The target is the probable molybdenum cofactor guanylyltransferase of Opitutus terrae. The site considered here is a mostly helical surface with adjoining loops, where alanines and larger hydrophobic residues lie among charged side chains.

Target sequence: MSANASALAGAVLAGGESRRMGRDKARLRLRGETLAQRQVRVLREAGAEPVVIVRRAEQRMSVRAVEQVCDEFVGAGPLAGVQAALKAAAAAGARWIAVLAVDMPAIEAAWFGDLRRACRKGKGAVVRHADGFEPLAAIYPINALATAERRLRRGERSMQRFVAALVRQRKMRVVALPEEERWRVANWNRPEDRDRERRKHA

The binder is a 92-residue minibinder that starts from this sequence: MSRELITLEQFERRVRERGARRYRVMVLRDDGRVSTRRLTLRKALRFIRRLHRELGGAPDLYVREYPRTGAHVAALRTPEGEINYLIVAPAR

Backbone model:
């Protein structure tokens, strides 16, 4: 292959609905960087190139030297973000996209290292635990775009059902997450989870 | 960038205006198949026209440009409503 395109692209999903809690989570800081900056760094450390930020059109983001793309299905939740990420990855010539939501500050590059090892031609990787899949810290194959588009056009917004459909289509490998590792997927939607993460990193 | 709704002729003009000797032409089919070709401009345009006809010849295409790669991503809807993606970008 003489092209310079990486097989794995990355996307930070910054379009969450956490503004009702008084702050845009993408702008919250941990150890001197915003969550958005952190997630870009994590994806780059995992070998993703290029990395984009997926945001809502009305969001203002100040992450320099990182391309930003907007959702095309306004108000359709995280699946809209994944659809935008898949299109950007295809445009970059990638075959997979690693997605990471801004509100998962315990995820490190090793998480995506584990997922990459499970990927196969035409197949991404997603973690499953007792409460379901972890679709917002996962690697999707580029051929998931048609499924995402079709579901969005039908008004089907559930990330759990989207991942389930990809598994049935043989487009995803499923990786079990041991119960003792559940802390890796904690998010800052609840104050107690945020406080726990701050103490851990302080 | 928001998507633009343009004709096949406008899309072909935009591809030509990139000025590359060769193009990466990727197709993401609605059934999940992915293909990639590296073509000269003339062959790329011929392939684009053929694919457009094969997929039903929709009069307008939703196209999004990705400036950093020079890529154009076109959504091609079949008469049955299924979406196929055509990605055209400069290549070496």

All structures here are generated by computation, and every effect on binding is predicted from them rather than measured. Each mutant is compared with the working design, the best one up to that point. At first this is the starting sequence, which cannot be placed on the target with any certainty.

R3Y, in a loop near the binder's N-terminus, has a negative predicted effect. It trades a flexible, positively charged side chain for a neutral aromatic one. Neither version has a reliable placement, so the loss cannot be traced to a contact.

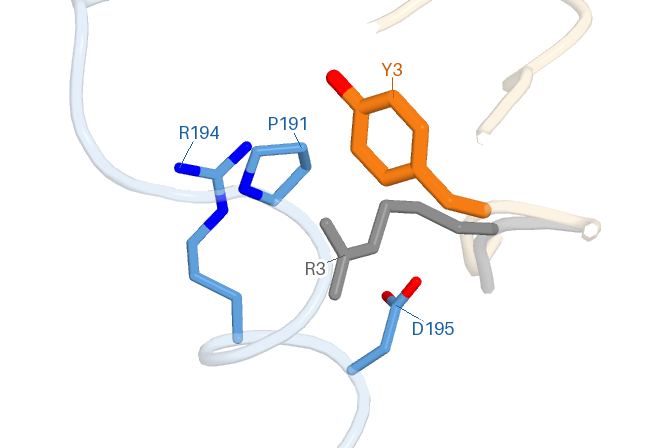
R3Y near target Pro191, Arg194 and Asp195, with the earlier binder overlaid on the new pose, the old side chain gray, the new one orange and target residues blue. Throughout, dashed lines are the polar contacts of just the one model drawn; only those that persist from model to model count as bonds in the text.

With V73Y, in the binder's fifth strand, the design is predicted to bind more weakly. Valine is compact and suits a strand, while tyrosine needs much more room. Bulk may be the problem, though the binding mode is too uncertain to confirm it.

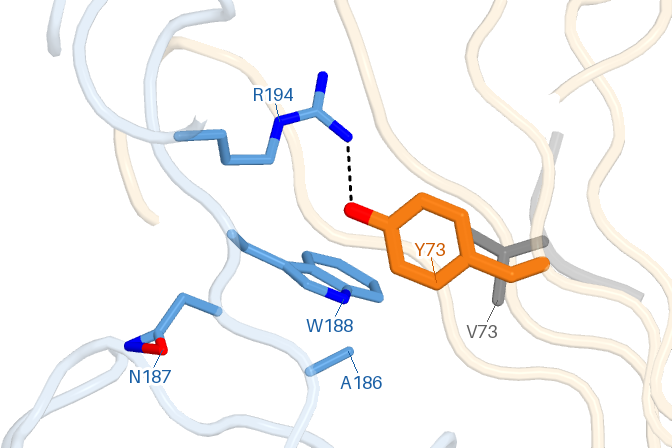
V73Y, overlaid in the mutant's pose, with target Ala186, Asn187, Trp188 and Arg194.

The R29N mutant is expected to be a weaker binder, with some doubt. Asparagine removes a charge from the binder's second strand and is generally a poor strand former. That could matter, but there are no dependable contacts to compare.

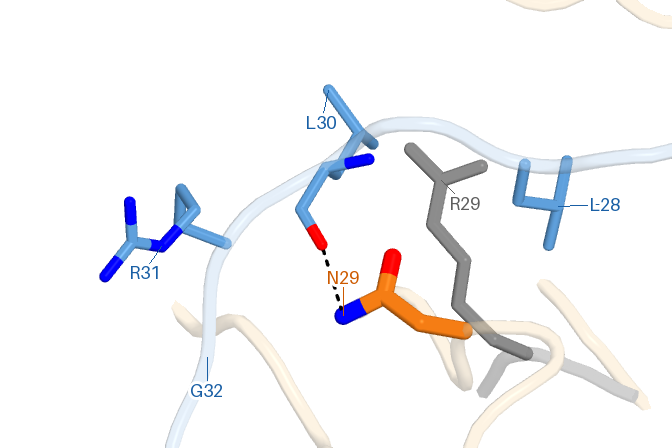
R29N, overlaid in the mutant's pose, beside target Leu28, Leu30, Arg31 and Gly32.

R3K leaves predicted binding about the same, and Arg3 stays in the binder. Lysine keeps the positive charge that tyrosine removes, which suggests that this loop position prefers a long, basic side chain. The placement remains unresolved.

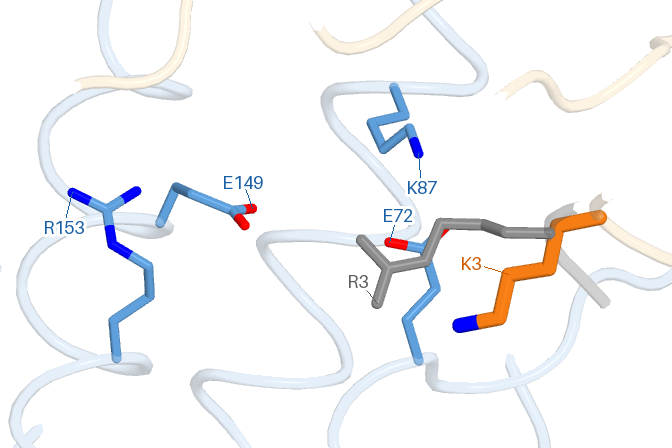
R3K with target Glu72, Lys87, Glu149 and Arg153.

The predicted effect of R24L, in the second strand, is neutral, and the edit is not kept. Replacing a charged side chain with a hydrophobic one does nothing to settle the binder on the target, so the result says little about what this position needs.

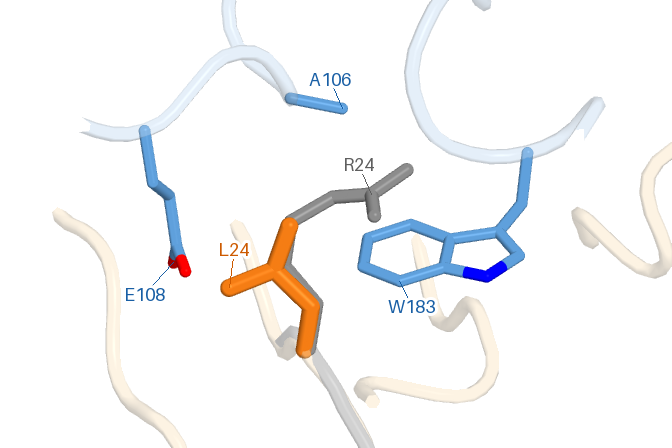
R24L, overlaid in the mutant's pose, near target Ala106, Glu108 and Trp183.

R68K probably makes the modelled interface deteriorate. This binder loop keeps its charge but loses arginine's broad guanidinium group, which offers more ways to hydrogen-bond and stack. Without a trustworthy pose for either version, the cause stays open.

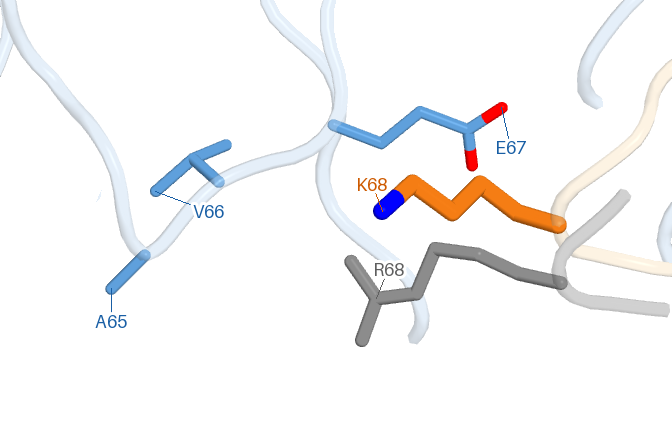
R68K alongside target Ala65, Val66 and Glu67.

I87Y, in the binder's sixth strand, is predicted to weaken binding. As at position 73, a large ring replaces a branched aliphatic side chain and the docking stays ambiguous. Contacts offer no explanation, and the starting sequence remains the working design.

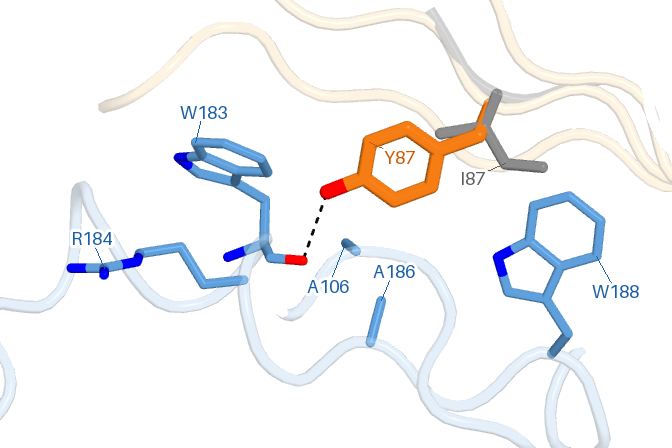
I87Y, overlaid in the mutant's pose, among target Ala106, Trp183, Arg184, Ala186 and Trp188.

With E65N, in the fourth strand, the modelled interface improves. The binder now takes a defined position, yet its Asn65 makes no consistent contact with the target. The benefit is presumably indirect, perhaps through removal of a negative charge or a change in how the sheet sits. E65N is carried forward.

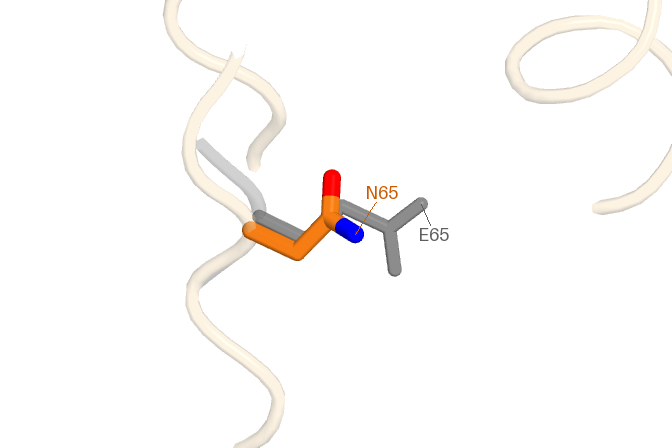
E65N, with no target residue near enough to be drawn.

The Y85I mutant is expected to be a weaker binder than this new working design. Binder Tyr85, in the sixth strand, rests against target Lys87 and Leu145 and hydrogen-bonds to Glu149. With isoleucine, the binder adopts a different pose in which this residue only grazes target Trp188. Tyrosine seems to help anchor the binder by combining a broad packing surface with a polar tip, which isoleucine cannot do. Tyr85 stays.

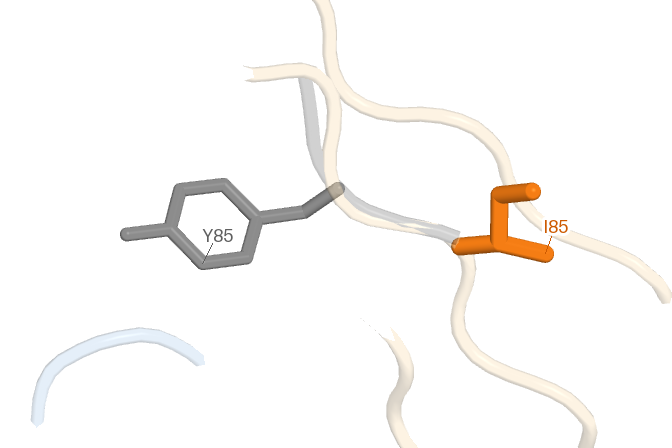
Y85I, overlaid in the mutant's pose, with no target residue within drawing range.

D30E has a slightly negative predicted effect. Binder Asp30, in a loop, makes only glancing contact with target Ala146 and Arg150, whereas the longer glutamate forms a salt bridge with Arg150. However, binder Glu82 loses its own bridge to that arginine, and binder Val34 and Ile83 come away from target Ile142 and Arg153, respectively. The binder's ends gain contacts, Met1 with target Cys70 and Arg92 with target Asn4. The gains apparently fall short of the losses, and the edit is dropped.

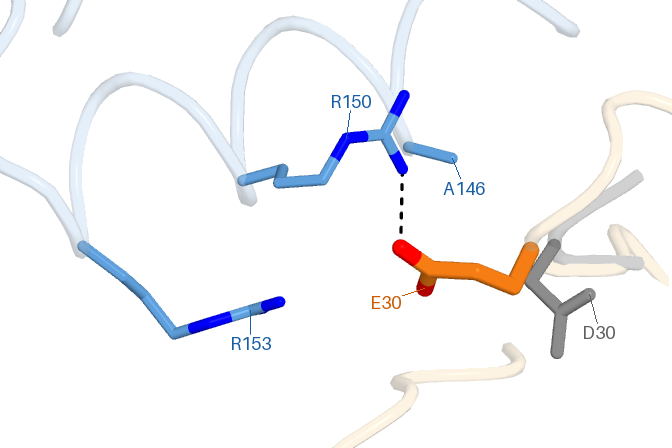
D30E facing target Ala146, Arg150 and Arg153.

With L28I, in the second strand, the design is predicted to bind far more tightly. Binder Leu28 lies against target Ile142 and Leu145, while isoleucine keeps Ile142 and meets Asn143 in place of Leu145. Nearby, the backbone of binder Gly32 gains a hydrogen bond to Asn143. Salt bridges also form from binder Asp30 to target Arg150 and from binder Arg3 to target Glu149.

In exchange, binder Glu82 gives up its bridge to target Arg150, and binder Ile83 and Tyr85 lose their packing against target Arg153 and Lys87, respectively. Isoleucine branches closer to the backbone than leucine and favors strands, so it may seat the sheet in a way that aligns the surrounding polar groups. L28I joins E65N in the working design.

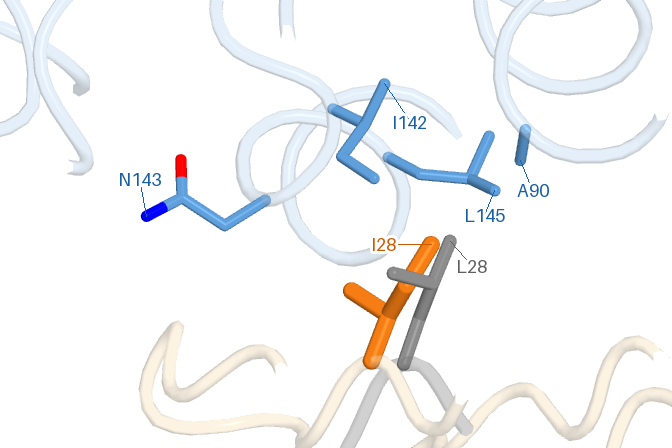
L28I with target Ala90, Ile142, Asn143 and Leu145.

I28Y, at the same position, makes the modelled interface deteriorate sharply. The packing against target Ile142 and Asn143 gives way to an undetermined binding mode. Since leucine and isoleucine both allow a defined pose, the likely reading is that tyrosine is too large or too polar for this spot. The binder keeps Ile28.

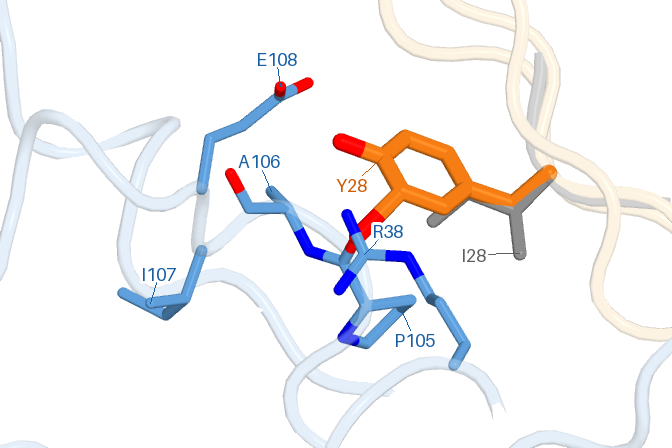
I28Y, overlaid in the mutant's pose, near target Arg38, Pro105, Ala106, Ile107 and Glu108.

The T69N mutant is expected to be a much weaker binder. Thr69 sits in a binder loop and only brushes target Ala91 and Ala92, yet with asparagine the binder can no longer be placed reliably. Such light contacts do not explain so large a loss. Threonine may support the shape of the loop, and it is retained.

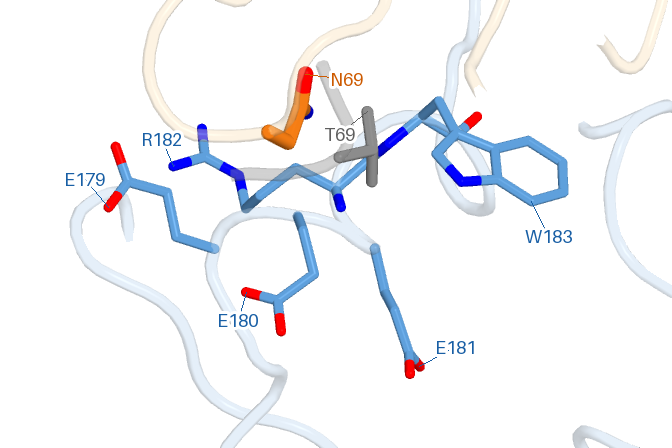
T69N, overlaid in the mutant's pose, beside the target stretch from Glu179 to Trp183.

For R64Q, in the fourth strand, the predicted effect is positive. Binder Arg64 lies against target Glu72, forms a salt bridge with it and hydrogen-bonds to the backbone of Cys70. Glutamine instead hydrogen-bonds to target Lys87. Meanwhile, binder Arg3 comes to rest on target Glu72 and moves away from the like charge of Arg153. A neutral amide may suit the neighborhood of Lys87 better than another positive charge, especially when Arg3 can engage Glu72. The working design becomes L28I/R64Q/E65N.

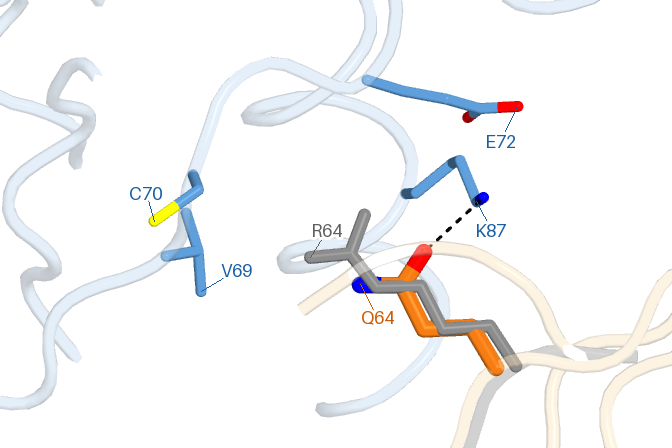
R64Q among target Val69, Cys70, Glu72 and Lys87.

With R77I, in the fifth strand, the mutant is predicted to bind more tightly. Binder Arg77 holds a positive charge close to target Arg153, whereas isoleucine packs against that residue. The edit plausibly replaces repulsion with contact along the nonpolar part of the arginine. Binder Ile83 also gains packing against target Ala146, and binder Tyr85 regains it against target Lys87, although binder Arg3 is again near Arg153. The edit is kept.

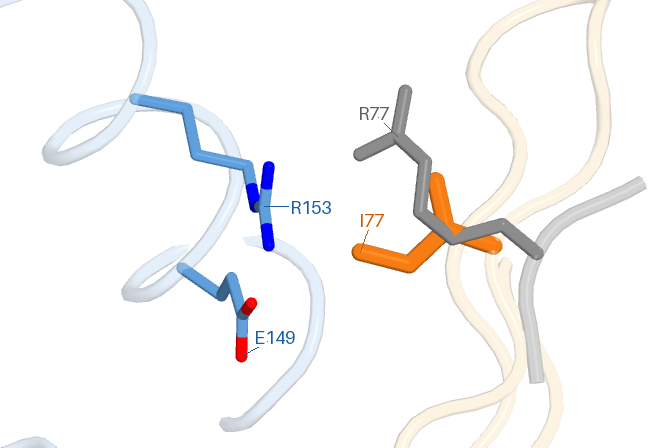
R77I next to target Glu149 and Arg153.

The best design of the series is L28I/R64Q/E65N/R77I. It is predicted to bind far more tightly than the start, and its interface is modelled with confidence.

Final sequence: MSRELITLEQFERRVRERGARRYRVMVIRDDGRVSTRRLTLRKALRFIRRLHRELGGAPDLYVQNYPRTGAHVAALITPEGEINYLIVAPAR

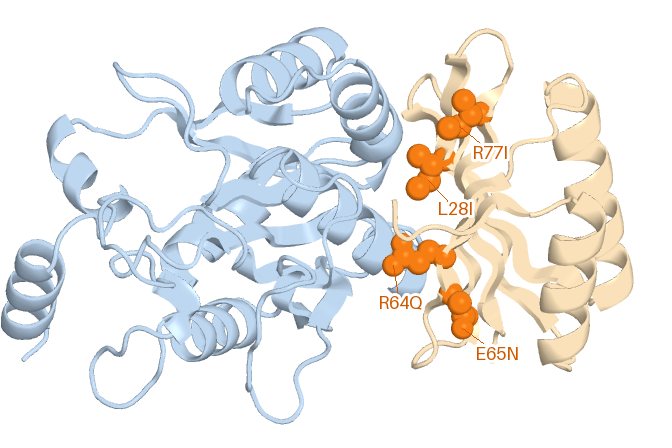
The whole final complex, with the target pale blue, the binder pale orange and the side chains that differ from the start as orange spheres.

Against this target, the predictions favor a binder sheet that lays hydrophobic side chains over the helices and adjoining loops. Binder Met26, Ile28 and Val34 gather around target Ile142, with isoleucine strongly preferred at position 28. Binder Tyr66, Ala71, Val73 and Ile87 cover the alanine-rich target stretch from Lys87 to Ala91. Binder Ile77 lies against target Arg153, and binder Ile83 against Ala146, Glu149 and Arg150. At binder position 85, tyrosine supplies both packing and hydrogen bonds, the latter to target Gln83 and Glu149.

Around this core, the models favor matched polar partners. These are a basic residue at binder position 3 for target Glu72 and Glu149, aspartate at 30 for target Arg150, and neutral glutamine at 64 for target Lys87. Binder Arg24 adds hydrogen bonds to the backbone of target Ala90 and Ala91, and binder Thr36 bonds to target Arg95. Asn65 and Thr69 are preferred in the binder despite little direct contact.

The predictions argue against tyrosine at binder position 28, isoleucine at 85, asparagine at 69 and arginine at 64 or 77. Tyrosine at 3, 73 or 87 is also disfavored, though only tested without a reliable pose. An added salt bridge is no guarantee of a predicted gain, and is best weighed against the contacts lost elsewhere.